# Redesigning a minibinder against a putative quinol monooxygenase

The target is a putative quinol monooxygenase from Phaeobacter.

Target sequence: MQEAIIVTIKPIRETREAIISMLKEMIRKTQDFPGCLTARFLDSQDRKELVIFQVWDSSEALEAYLTWRAERGDFMQINDYIEEEQVFRTYSVLV

Starting binder: MVIRVKKKGRTFTFIVGKGYVFARLPGGYHVFIPLEELKNLTFRELLEKMKKNPNSEMADSFEDSDLSEEDLLEIERLVKEKL

All structures and binding changes here come from computational predictions, not measurements.

## Design 1: Y20G+N53R

Applied to the starting binder, Y20G+N53R is predicted to favor binding. Y20, on the binder's third strand, lies against target A70, F75 and M76 and hydrogen-bonds to the A70 backbone. Glycine gives all that up.

On the binder's second helix, N53 has no steady partner, whereas arginine reaches target E84 with a salt bridge and the E85 backbone with a hydrogen bond. A long, positive side chain suits this acidic patch, though either substitution could account for the gain. The pair becomes the current lead.

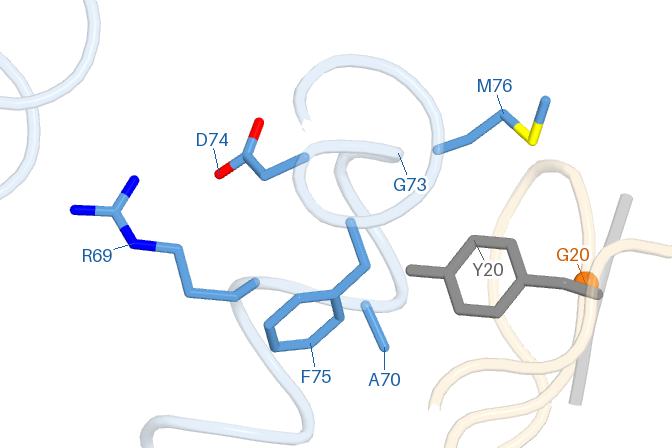
Y20G beside target A70, F75 and M76, with the old side chain in gray, the new residue in orange and target residues in blue. The close-ups each come from a single predicted structure, whose polar contacts are dashed; the discussion ignores those that don't recur across predictions.

## Design 2: K18Q+R24W

The K18Q+R24W variant is modelled as binding far less tightly than the current lead. At binder loop position 18, glutamine keeps lysine's backbone hydrogen bond to target A70 but loses touch with E71. On the third strand, tryptophan lies against target L62, E63 and L66, but cannot reproduce arginine's salt bridges to E3 and E63. That lost charge pairing is the likelier cause, and neither substitution is kept.

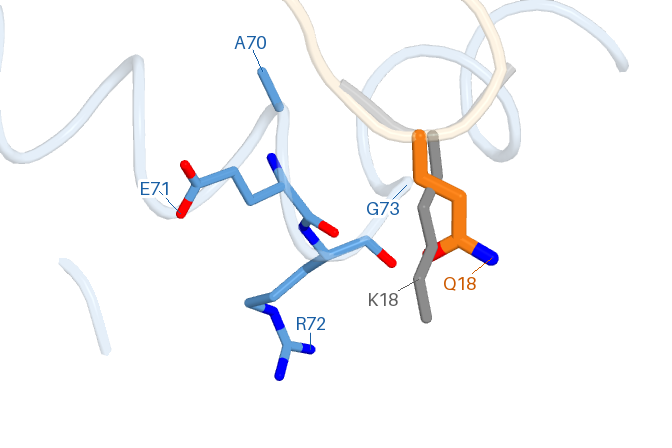
K18Q with target A70, E71, R72 and G73.

## Design 3: R4F+Y29M

There is reason to expect that R4F+Y29M makes binding much weaker. R4, on the binder's first strand, forms a salt bridge with target E63, which uncharged phenylalanine only grazes. Y29, on the fourth strand, rests against target R89, while methionine merely brushes V87, F88 and R89. Either loss could matter, and the lead stands.

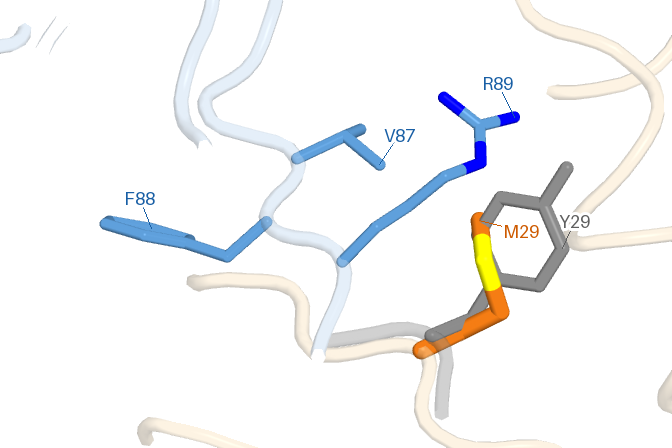
Y29M with target V87, F88 and R89.

## Design 4: H30I

With H30I, predicted binding is about on par with the current lead. Histidine and isoleucine both sit against target F88 and T90, and both preserve the backbone hydrogen bond joining the binder's fourth strand to F88. That bond needs no particular side chain, which may explain the tolerance. The lead keeps histidine.

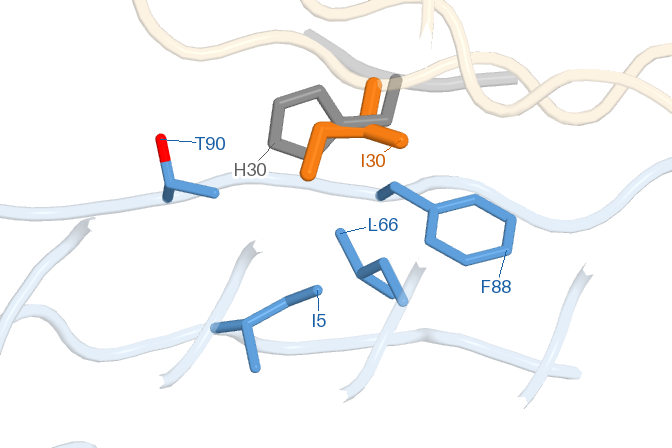
H30I with target I5, L66, F88 and T90.

## Design 5: R4N+R53K

Carrying R4N+R53K, the binder has poorer predicted binding than the current lead. Asparagine at position 4 is short and neutral, and the salt bridge to target E63 disappears. Lysine at 53 pairs with target E85, but loses arginine's bridge to E84 and its hydrogen bond to the E85 backbone. The two effects cannot be separated here, and both substitutions are dropped.

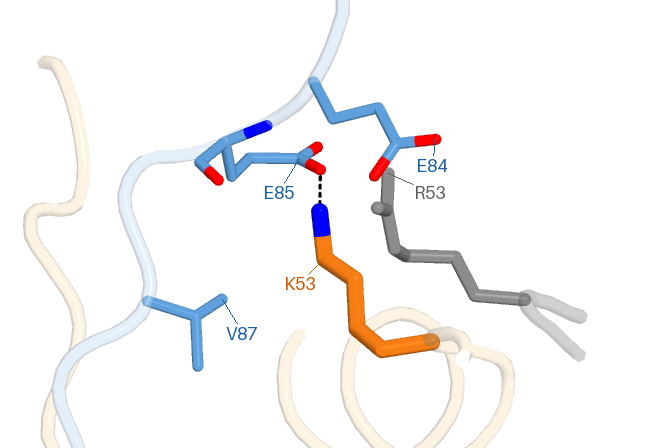
R53K with target E84, E85 and V87.

## Design 6: R4A

Applied to the current lead, R4A is computed to disfavor binding. Alanine cannot reach target E63, and little else changes beyond binder I15 trading target L66 for A70. This single substitution shows that the arginine matters, most plausibly through its salt bridge. R4 stays.

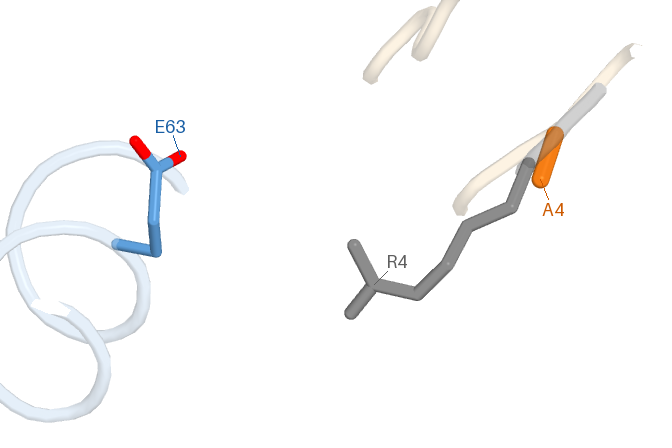
R4A with target E63.

## Design 7: F32M+P54K

The F32M+P54K variant is predicted to bind more tightly than the current lead. On the binder's fourth strand, F32 contacts target F75 and M76. Methionine keeps F75 and reaches Q86 and F88 in place of M76, perhaps because a flexible chain fits this largely hydrophobic surface better than a rigid ring. Backbone bonding to target A70 also moves from binder K18 to G19 and G20.

Binder loop position 54 has no lasting target contact as proline or lysine, but an indirect effect is possible. Both substitutions join the lead.

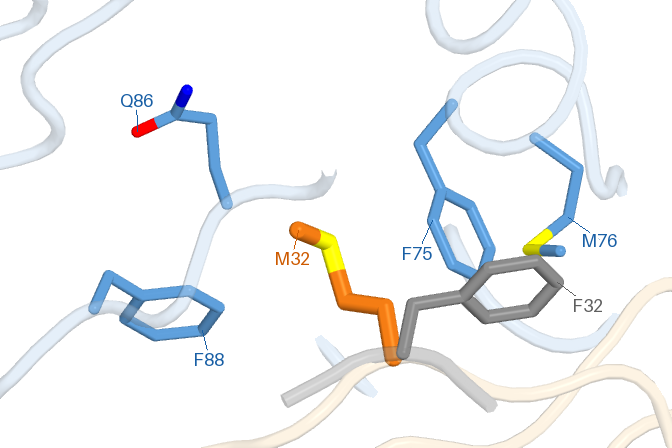
F32M with target F75, M76, Q86 and F88.

## Design 8: G17A

G17A is expected to make binding far weaker. In this binder loop, glycine and alanine alike only skim target A70 and E71, so their own contacts do not explain the drop. Elsewhere, binder V2, I15 and K18 lose contact with target E63, L66 and E71, respectively. The loop may need a backbone shape that glycine adopts more easily, and G17 is retained.

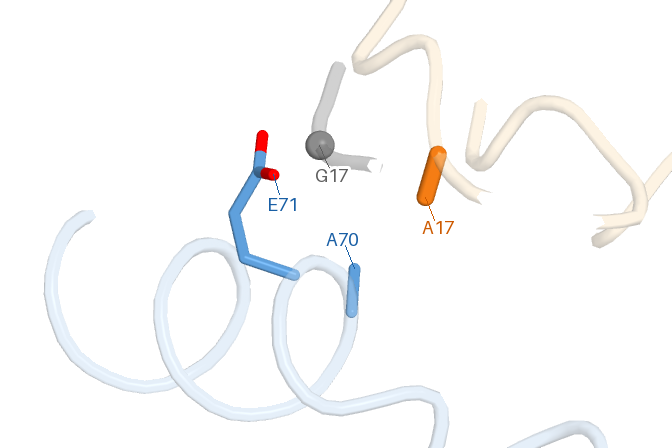
G17A with target A70 and E71.

## Design 9: I15L+G27S

I15L+G27S leaves modelled binding roughly level with the current lead. On the binder's second strand, leucine keeps isoleucine's contacts with target E63 and L66 but loses T67. Serine at loop position 27 makes the same backbone hydrogen bond to target R89 as glycine. With these roles largely preserved and no clear gain, the lead is unchanged.

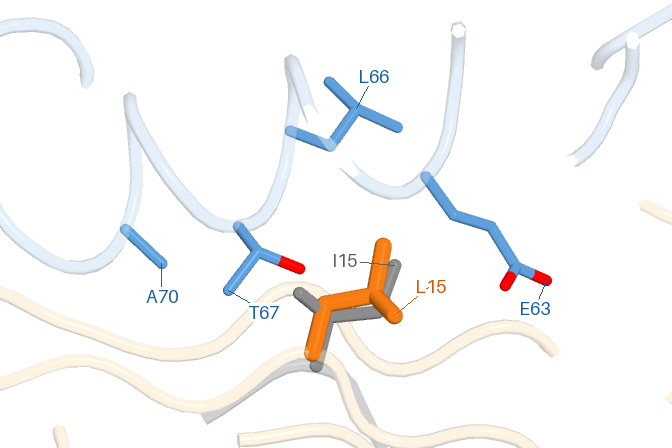
I15L with target E63, L66, T67 and A70.

## Design 10: M1L+I15V

Carrying M1L+I15V, the binder is greatly impaired in predicted binding. M1 only brushes target T67, while leucine there gains a backbone hydrogen bond to E71. The smaller valine at 15 keeps target T67 but exchanges E63 and L66 for A70 and E71, farther along the helix.

Binder R4 also loses its salt bridge to target E63, although binder R24 and H30 engage that glutamate instead. The rearrangement may be costly, but neither substitution can be singled out. Both are discarded.

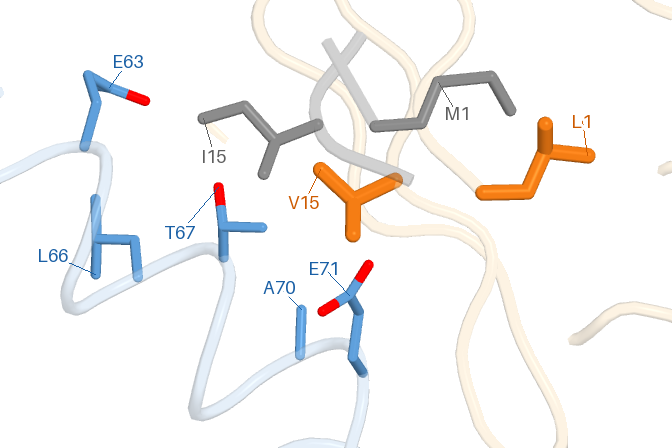
M1L+I15V with target E63, L66, T67, A70 and E71.

## Design 11: R4F+F22Y

Applied to the current lead, R4F+F22Y strongly disfavors predicted binding. The binder cannot be placed reliably on the target, so there are no new contacts to interpret. In the lead, R4 pairs with target E63, and third-strand F22 nestles among target L66, R69, A70, F75 and F88. A tyrosine hydroxyl might be unwelcome in that mostly nonpolar site, but removing R4 already hurts by itself. Neither substitution is kept.

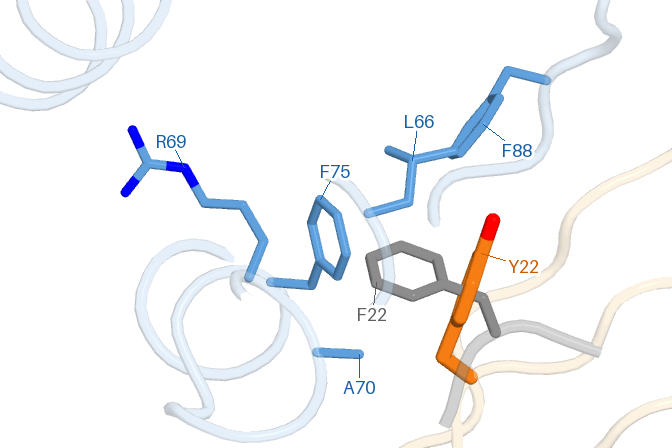
F22Y with target L66, R69, A70, F75 and F88.

## Design 12: Y29F+H30R

The Y29F+H30R variant is computed to bind about as tightly as the current lead. Binder Y29 touches target V87 and R89 and hydrogen-bonds to R89, whereas phenylalanine holds no steady contact. Arginine at 30 keeps the backbone bond to target F88 but loses T90. Binder R53 regains a salt bridge to target E84, which may offset these losses. The lead stays as it is.

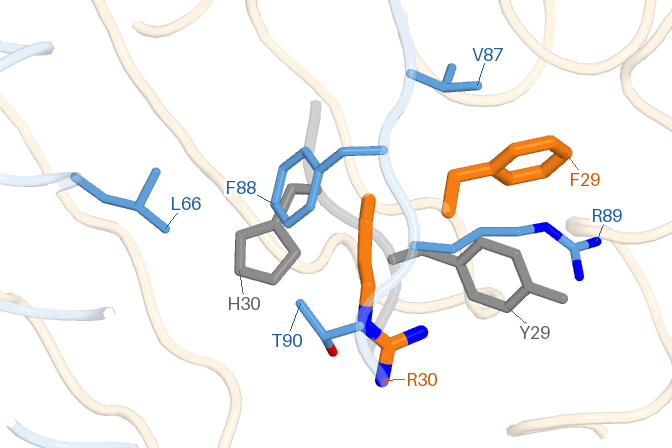
Y29F+H30R with target L66, V87, F88, R89 and T90.

## Design 13: H30N

There is reason to expect that H30N makes binding stronger. Asparagine preserves histidine's backbone pairing with target F88 and adds hydrogen bonds to the F88 backbone and to T90. The binder also shifts its position, and its R24 gains a hydrogen bond to target S59.

Since isoleucine brought no gain, nor did arginine alongside Y29F, a compact amide seems especially well matched to the polar groups along this target strand. H30N enters the lead.

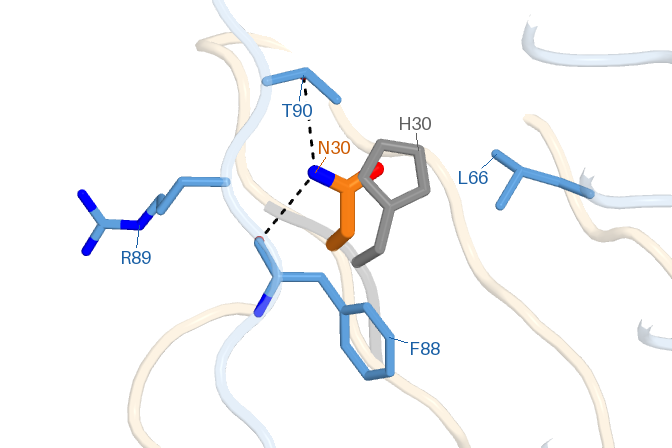
H30N with target L66, F88, R89 and T90.

## Design 14: V2P+R53Q

With V2P+R53Q, the prediction is for looser binding than the current lead. Neutral glutamine at 53 gives up arginine's salt bridge and scarcely meets target E85, and binder N55 loses its hydrogen bond to the same residue. Binder position 2 only grazes target E63 and T67 either way, though proline could disturb the first strand. The lost charge is a plausible cause, and the pair is set aside.

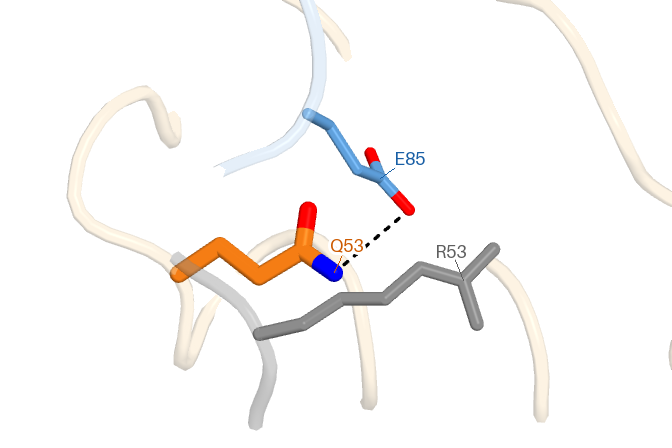
R53Q with target E85.

## Design 15: M1Y+Y29D

Carrying M1Y+Y29D, the binder falls far behind the current lead in predicted binding. Yet position 1 goes from a glancing contact to a backbone hydrogen bond with target E71, and aspartate at 29 replaces tyrosine's packing against target R89 with a salt bridge.

The cost may lie elsewhere. Binder E37 now sits near target E85 and binder K54 near target R89, bringing like charges together, while hydrogen bonds to target S59, E85 and T90 vanish. Neither substitution is adopted.

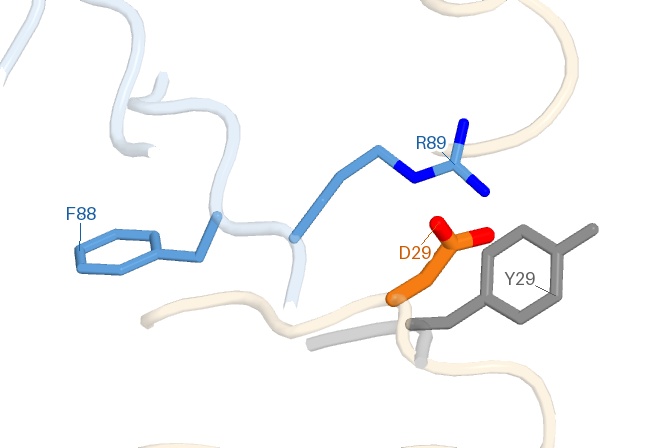
Y29D with target F88 and R89.

## Design 16: R24K

Applied to the current lead, R24K is predicted to disfavor binding sharply. Binder R24 bridges target E3 and E63, hydrogen-bonds to S59 and lies along L66. Lysine retains only the bridge to E3. Positive charge alone appears insufficient, probably because arginine's broad guanidinium group can serve several partners at once. R24 stays.

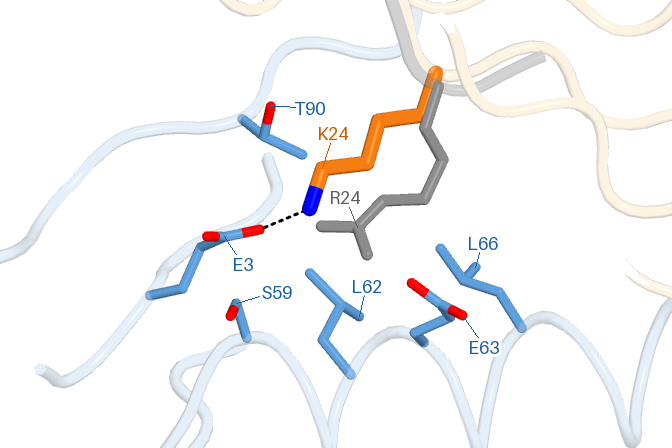
R24K with target E3, S59, E63 and L66.

## The best design

Design 13 is the best overall, carrying Y20G+H30N+F32M+N53R+P54K. Its interface is modelled with confidence, and its predicted binding is far better than the starting binder's.

Final sequence: MVIRVKKKGRTFTFIVGKGGVFARLPGGYNVMIPLEELKNLTFRELLEKMKKRKNSEMADSFEDSDLSEEDLLEIERLVKEKL

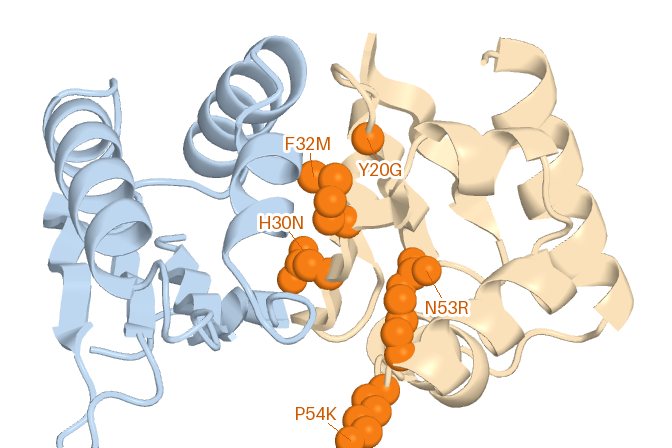
The final complex, with the target in pale blue, the binder in pale orange and side chains that differ from the start as orange spheres.

## What this target wants

The predictions favor arginines facing the target's glutamates: binder R4 at E63, R24 between E3 and E63, and R53 near E84 and E85. Single substitutions support R4 and R24, while the evidence for R53 comes only from pairs.

They also favor hydrophobic side chains over target L66, F75, M76 and F88, supplied by binder F22 and M32, although neither is tested alone. Along the target strand bearing F88 and T90, they favor backbone pairing reinforced by a small, hydrogen-bonding asparagine at binder position 30.

The changes to avoid in the binder are removing R4, replacing R24 even with lysine, and swapping G17 for alanine. Valine at 15, tyrosine at 22, and methionine or aspartate at 29 deserve caution, as each appears only in a pair with much weaker predicted binding. A new salt bridge is no guarantee of a gain, especially if like charges meet and hydrogen bonds break elsewhere.